# Antibody Fv edits against a bacterial DUF433 protein

The target is a bacterial DUF433 domain-containing protein.

Target sequence: MKSNVIISDPQIMGGTPVFKGTRVPMQTLIDYLEAGSTIEEFLEGFPTVDRQQVIDFFEETKERFLANA

Starting Fv, numbered sequentially along each chain: VH: EVQLVESGGGLVQPGGSLRLSCAASGFTFRLHFMNWVRQAPGKGLEWVGEILIGLHSPTTHYAESVKGRFTISRDDSKNSLYLQMNSLKTEDTAVYYCARNLADPIKKSDDDDDDDPWGQGTTVTVSS VL: DIVMTQTPLSLSVTPGQPASISCKSSQSLTFGLGKTFLNWVLQKPGQSPQRLIYEASNRYSGVPDRFSGSGSGTDFTLKISRVEAEDVGVYYCMQYSNKATFGQGTKLEIK

Predicted starting complex, target first:
Amino acid sequence: MKSNVIISDPQIMGGTPVFKGTRVPMQTLIDYLEAGSTIEEFLEGFPTVDRQQVIDFFEETKERFLANA
Amino acid sequence: EVQLVESGGGLVQPGGSLRLSCAASGFTFRLHFMNWVRQAPGKGLEWVGEILIGLHSPTTHYAESVKGRFTISRDDSKNSLYLQMNSLKTEDTAVYYCARNLADPIKKSDDDDDDDPWGQGTTVTVSS
Amino acid sequence: DIVMTQTPLSLSVTPGQPASISCKSSQSLTFGLGKTFLNWVLQKPGQSPQRLIYEASNRYSGVPDRFSGSGSGTDFTLKISRVEAEDVGVYYCMQYSNKATFGQGTKLEIK
Repeated sequence: MKSNVIISDPQIMGGTPVFKGTRVPMQTLIDYLEAGSTIEEFLEGFPTVDRQQVIDFFEETKERFLANA
Repeated sequence: EVQLVESGGGLVQPGGSLRLSCAASGFTFRLHFMNWVRQAPGKGLEWVGEILIGLHSPTTHYAESVKGRFTISRDDSKNSLYLQMNSLKTEDTAVYYCARNLADPIKKSDDDDDDDPWGQGTTVTVSS
Repeated sequence: DIVMTQTPLSLSVTPGQPASISCKSSQSLTFGLGKTFLNWVLQKPGQSPQRLIYEASNRYSGVPDRFSGSGSGTDFTLKISRVEAEDVGVYYCMQYSNKATFGQGTKLEIK
């Protein structure tokens, strides 16, 4: 399913799902949060990612779960 | 101040094993990708591999020349990066550097050093 | 793997004169949104490598403004507007879109 915020490009990290326009994996945000870090710390560590992209990622994820409920 | 200090280099015979360490300070180690880069005597820089972050089994990527023989690991509780080198060959002779997040710039803050240096290197010699 | 080719491999420059180093990649390094995944690194004699340029054209903090990077796609250039004695060393371009790879290096000397 195509995402407006997460993109896979074979030329960027072998096609790893990344935030659009960055080399930052979607998995890295998840790893930050699982490690007890904050969205603010993630954005400071990876400034190529916009806060809105993080918000859009969560909104997209939420809508996918709600559509299946 | 960001500091990276490599250790564990030495002389080893072909087919042997060696474990390098990189001690990190001055930043929140568990939140950064880490890399190993090596330089053979009189030669250029060669990327060895990277380790991402994660609570369990962080993703690693390796140069083809070391894949299957070298293993990168990290211990976030000790702020330490490791390189386990097995089945060593004479062509693995090099100075090994660790480096934080080679690619993307790290957002500056008033609390961070902006140099983002490489380590000083540790020398591995593989010979009979 | 993406191959990075630098030219020249050696450069001898009179102090105060400009220098230019070319780097070519086997694949485009410019991806969505126009970002270019190319760094320049300097290794001075007897020292660890140090960062110079990221995203093809942006200087790291502390890097003198006589250093400039340019290029996109597959062709990149590092220029030093006026070479100084402290600029001696080996310059590497590095791509980081996929598994990182370095160019062969360009040795800069003062003549």

All structures and binding changes here come from computational prediction, not from experiment.

## The VH loops against target R23, Y32 and P47

The first step edits the starting design, K to W at position 107 of VH, where the CDR-H3 lysine rests against target P47. Predicted affinity is about the same, so the lysine stays. Tryptophan lies against target E44 and G45 instead, apparently trading one contact for another of similar worth.

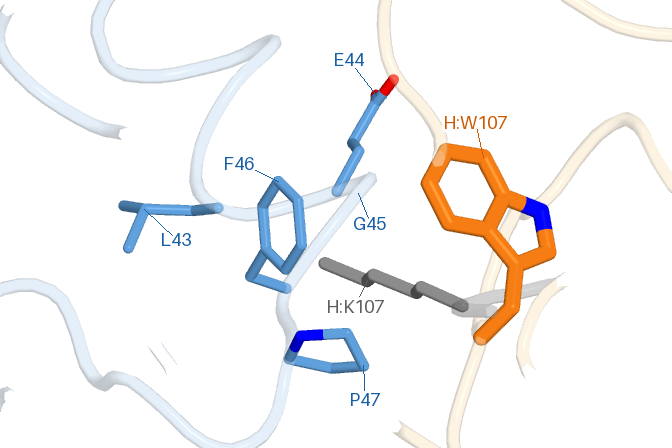
K to W at VH position 107 beside target E44, G45 and P47, with the old side chain in gray, the new one in orange and the target in blue. Throughout, dashed lines are the polar contacts of just the one model drawn; a bond that most other predictions lack is treated as absent in the text.

Next is L to M at position 31 of VH. This CDR-H1 leucine touches target Y32 and hydrogen-bonds to it through its own backbone. The calculation has no real preference, and leucine is retained. Methionine makes the same contacts, which probably explains the tie.

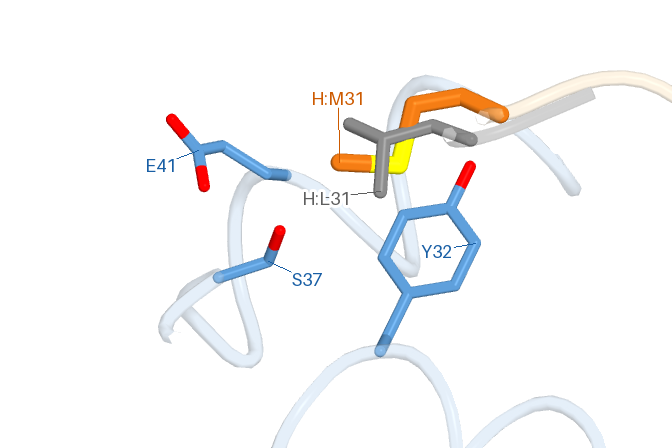
L to M at VH position 31, with target Y32, S37 and E41.

In CDR-H3, A to F at position 103 of VH replaces a small side chain lying against target R23. The edit is expected to enhance affinity greatly, and this variant becomes the current lead. Phenylalanine also contacts target R23, and the backbone of VL N98 gains a hydrogen bond to that arginine. A broad aromatic ring plausibly covers the long arginine side chain far better than a methyl group can.

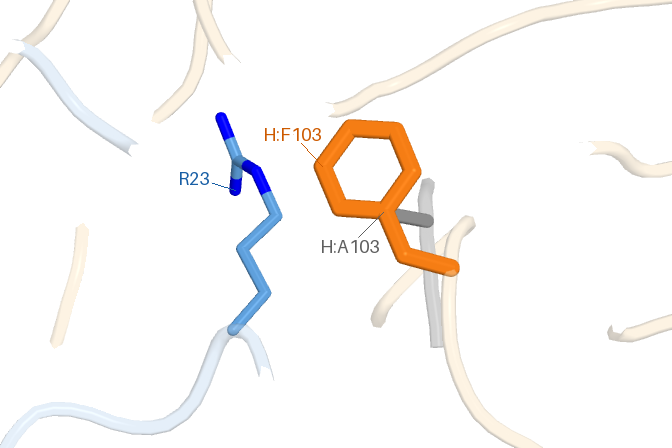
A to F at VH position 103, next to target R23.

F to I at position 33 of VH removes a CDR-H1 ring that sits among target P25, T28 and F46. The calculation strongly disfavors it, so phenylalanine stays. The variant cannot be placed reliably on the target, leaving its contacts unknown. A smaller, branched side chain may be unable to span the same patch.

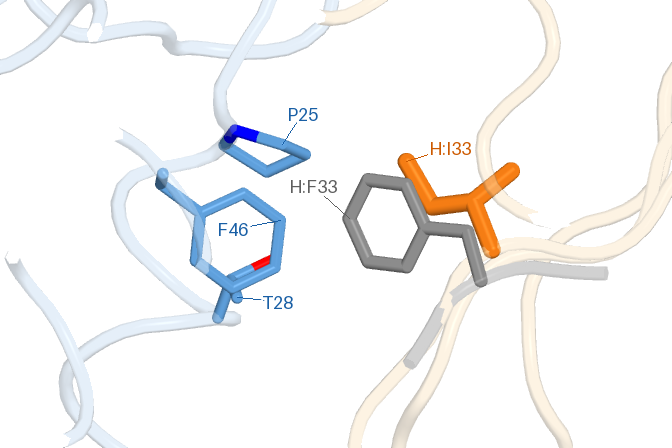
F to I at VH position 33, with target P25, T28 and F46.

The following step is I to D at position 106 of VH, where isoleucine only grazes target E44 and G45. Affinity is expected to stay about level, and the edit is left out. Aspartate finds no lasting partner, suggesting that this side chain matters little. Elsewhere, VH P105 gains contact with target P47 and T48, while VH L31 loses target S37 and VH K107 loses a backbone hydrogen bond to target E44.

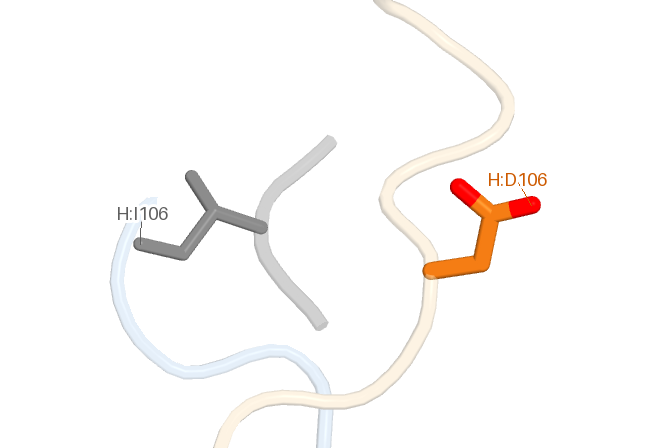
I to D at VH position 106, with the old binder overlaid on the new pose and no target residue near enough to draw.

L to F at position 31 of VH replaces a leucine that contacts target Y32 and S37 in the current lead. The calculation is indifferent, so leucine remains. Phenylalanine preserves those contacts and the backbone hydrogen bond, and also reaches target A35, but the extra surface seems to add little.

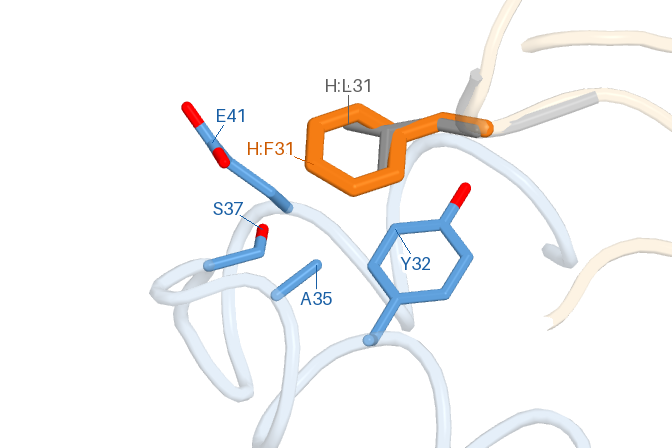
L to F at VH position 31, with target Y32, A35 and S37.

## CDR-L1, CDR-H2 and CDR-H3 around target K20, E34 and T48

G to A at position 32 of VL adds a methyl group to a CDR-L1 residue that just brushes target G21. This is favored by the calculation and joins the current lead. Alanine settles against target K20. VL N98 gains hydrogen bonds to the backbone of target P10 and Q11, and VH P105 meets target P47, although VL F31 loses target Q11. The methyl may help both by filling a gap and by restraining a flexible loop.

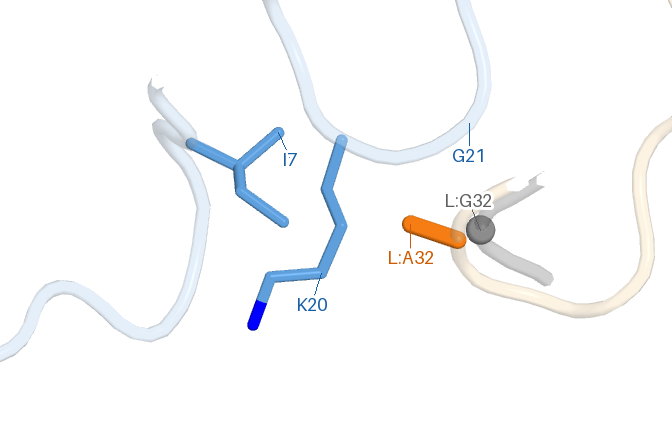
G to A at VL position 32, with target I7, K20 and G21.

One step combines three VH edits: L to R at position 55, D to E at position 104 and D to E at position 115. Beforehand, VH L55 hardly reaches target E34, VH D104 touches and hydrogen-bonds to target T48, and VH D115 has no stable target contact. Together they are expected to enhance affinity, and all three are carried forward.

VH R55 now forms a salt bridge with target E34. VH E104 keeps its hold on target T48 and extends to target V24, while VH E115 still has no steady partner. Charge pairing and longer reach are both reasonable explanations, but this step cannot separate the contributions.

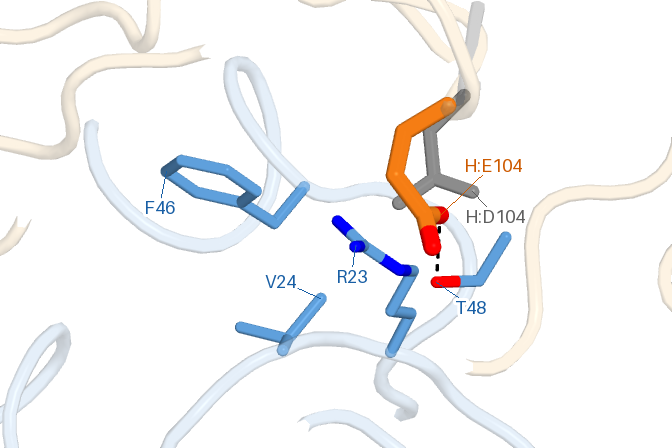
D to E at VH position 104, with target R23, V24, F46 and T48.

I to V at position 106 of VH shortens a side chain that skims target E44, G45 and P47. Expected affinity hardly moves, and the current lead is unchanged. Valine, like aspartate earlier, makes no persistent contact, which fits a peripheral position.

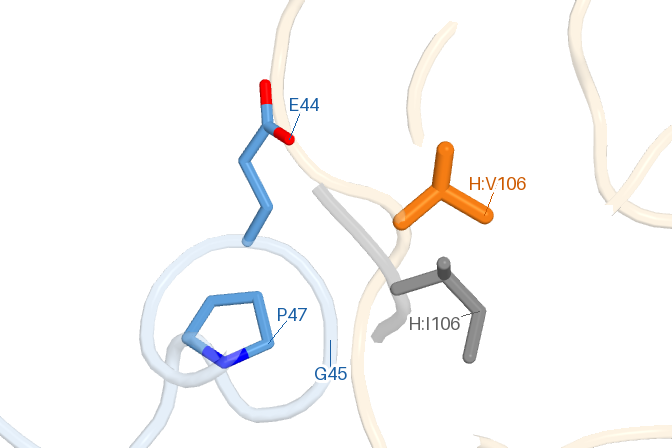
I to V at VH position 106, with target E44, G45 and P47.

## Along the target from K20 to E34

E to Y at position 50 of VH replaces the CDR-H2 glutamate that forms a salt bridge with target R23. This is expected to reduce affinity sharply and is not kept. Tyrosine hydrogen-bonds to target R23 and touches target M13, but a neutral hydroxyl is probably a poor substitute for a negative charge. Its bulk may also disturb the fit: VL N98 loses its hydrogen bond to target R23, VL F37 loses target G21, and VH P105 loses target P47.

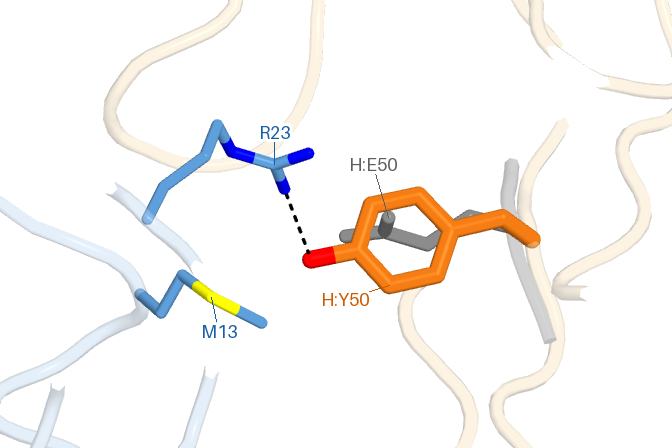
E to Y at VH position 50, with target M13 and R23.

In CDR-L1, L to E at position 33 of VL changes a residue lying across target K20 and G21. The calculation disfavors it, and leucine stays. Glutamate touches the same residues without forming a salt bridge to the lysine, and VL Y96 no longer packs against target R23. The likely cost is partly burying a charge that gains no partner.

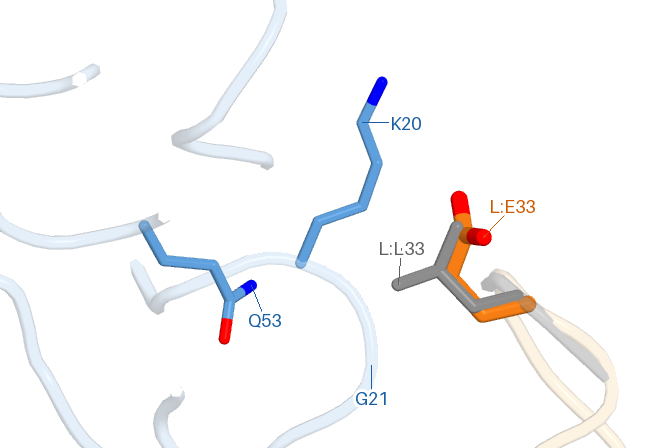
L to E at VL position 33, with target K20, G21 and Q53.

L to M at position 31 of VH comes up again, now in the current lead, where leucine still contacts target Y32. No appreciable change in affinity is expected, so leucine is kept. Methionine reproduces the packing and the hydrogen bond. Because that bond uses the binder's backbone, it presumably tolerates different hydrophobic side chains.

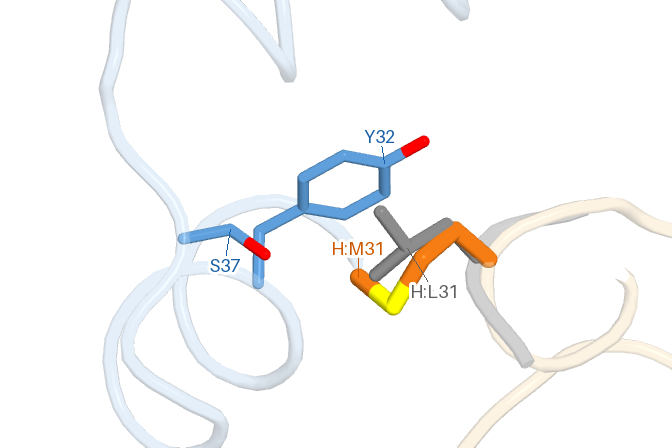
L to M at VH position 31, with target Y32 and S37.

The next step makes three VH edits: R to L at position 55, F to M at position 103 and P to G at position 105. The arginine pairs with target E34, the phenylalanine lies against target R23, and the proline meets target P47 and T48. The combination is heavily disfavored by the calculation, and none of it is retained.

Leucine has no steady contact, methionine still touches target R23, and glycine only grazes target T48. Neighboring VH E104 also loses its packing and hydrogen bond with target T48. A lost charge pair, a missing ring and a looser CDR-H3 could each contribute.

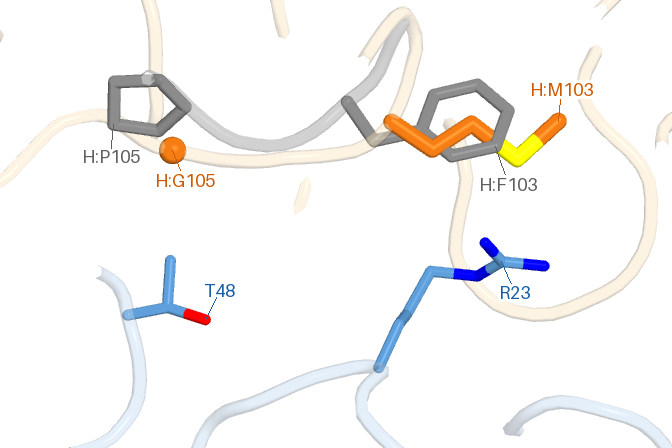
P to G at VH position 105 and F to M at VH position 103, with target R23 and T48 and the old binder overlaid on the new pose.

I to K at position 53 of VH alters a CDR-H2 residue nestled against the target helix at T28, D31 and Y32. The edit is expected to reduce affinity, so isoleucine remains. Lysine holds on to target Y32 alone, and VL S97 loses its backbone hydrogen bond to target R23. VH R30 gains a hydrogen bond to target S37 and a salt bridge to target E41, which VH L31 now touches too. These gains apparently cannot replace compact hydrophobic packing on the helix.

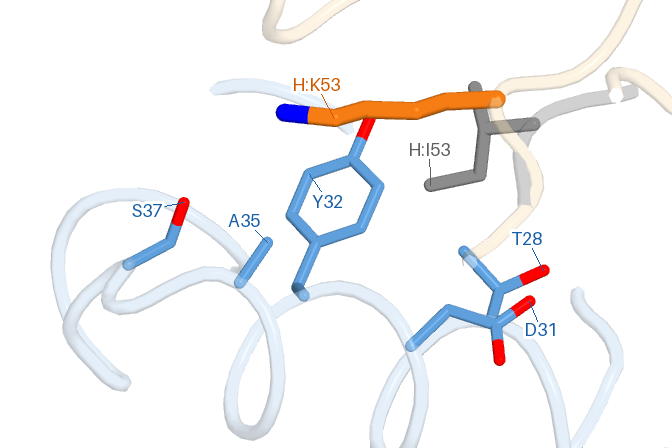
I to K at VH position 53, with target T28, D31 and Y32.

## CDR-L3 at the target's Q11 loop, and CDR-H2 at its helix

S to F at position 97 of VL replaces a serine that hydrogen-bonds to the backbone of target Q11, while its own backbone bonds to target M13 and R23. The calculation disfavors the edit, and it is dropped. Phenylalanine leans on target Q11 and I12 but makes none of those bonds. VL F31 picks up target I7, D9 and V18, whereas VL L33 loses target G21 and VL N98 loses its hydrogen bond to target G14. The ring seems too large for this close polar fit.

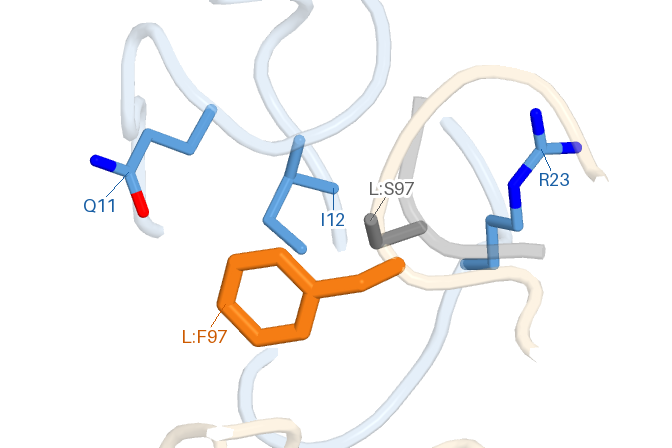
S to F at VL position 97, with target Q11, I12 and R23.

Another step combines I to P at position 53, R to A at position 55 and I to V at position 106, all in VH. The first of these residues contacts target T28, D31 and Y32, the second pairs with target E34, and the third skims target E44, G45 and P47. The set is expected to reduce affinity greatly, and the current lead stands.

Proline touches target Y32 and F46, while alanine and valine have no stable contacts. VH F33 loses target P25 and T28, and VL Y96 loses its packing against target R23. In exchange, VH R30 bonds to target S37 and E41, and VH L52 reaches target P25. Since the valine edit is neutral alone, the two CDR-H2 edits are the likelier cause, though their shares are unknown.

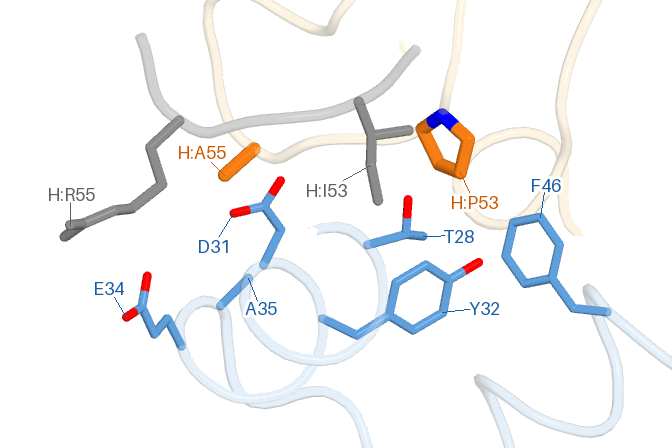
I to P at VH position 53 and R to A at VH position 55, with target T28, D31, Y32, E34 and F46.

S to N at position 97 of VL again replaces the serine that bonds to target Q11, M13 and R23. Asparagine is disfavored by the calculation, so serine stays. The bonds to target M13 and R23 survive and a contact with target I12 appears, but the bond to target Q11 is gone, as is the salt bridge between VH R55 and target E34. Both replacements here lose the bond to target Q11, suggesting that serine's short reach suits the site.

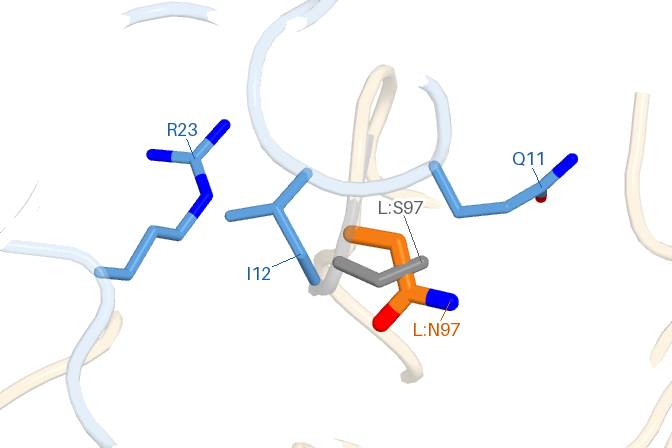
S to N at VL position 97, with target Q11, I12 and R23.

## The whole interface

The highest-ranked design carries G to A at position 32 of VL, together with four VH edits: L to R at position 55, A to F at position 103, and D to E at positions 104 and 115. They are expected to enhance affinity greatly over the start, and the interface is modelled with confidence.

Its sequence: VH: EVQLVESGGGLVQPGGSLRLSCAASGFTFRLHFMNWVRQAPGKGLEWVGEILIGRHSPTTHYAESVKGRFTISRDDSKNSLYLQMNSLKTEDTAVYYCARNLFEPIKKSDDDDDEDPWGQGTTVTVSS VL: DIVMTQTPLSLSVTPGQPASISCKSSQSLTFALGKTFLNWVLQKPGQSPQRLIYEASNRYSGVPDRFSGSGSGTDFTLKISRVEAEDVGVYYCMQYSNKATFGQGTKLEIK

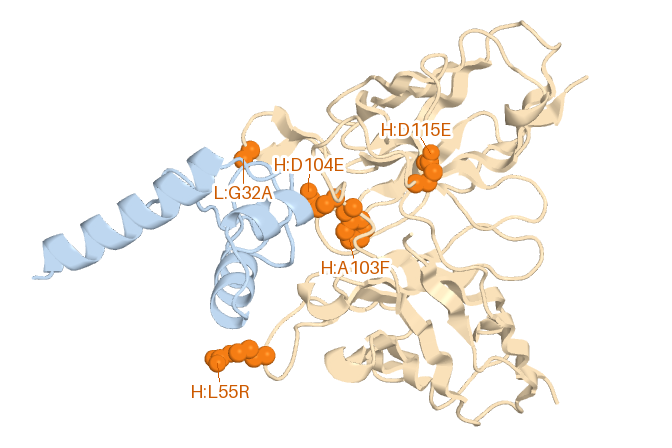
The whole complex, with the target in pale blue, the binder in pale orange and side chains that differ from the start as orange spheres.

The predictions favor a binder that surrounds target R23, with an acid at VH position 50, an aromatic ring at VH position 103 and backbone hydrogen bonds from VL Y96, S97 and N98. Around target T28 they favor hydrophobic packing from VH F33 and I53. Against the target loops, they prefer a small serine at VL position 97, alanine over glycine at VL position 32 and leucine over glutamate at VL position 33. VH R55 opposite target E34, and VH E104 and P105 at target T48, also belong to the favored pattern, although their support comes only from combined edits.

VH positions 31, 106 and 107 accept the replacements tried without predicted benefit. The calculation argues against removing the charge partner of target R23, shrinking VH F33, putting charges into the packing sites at VH position 53 or VL position 33, and enlarging VL S97.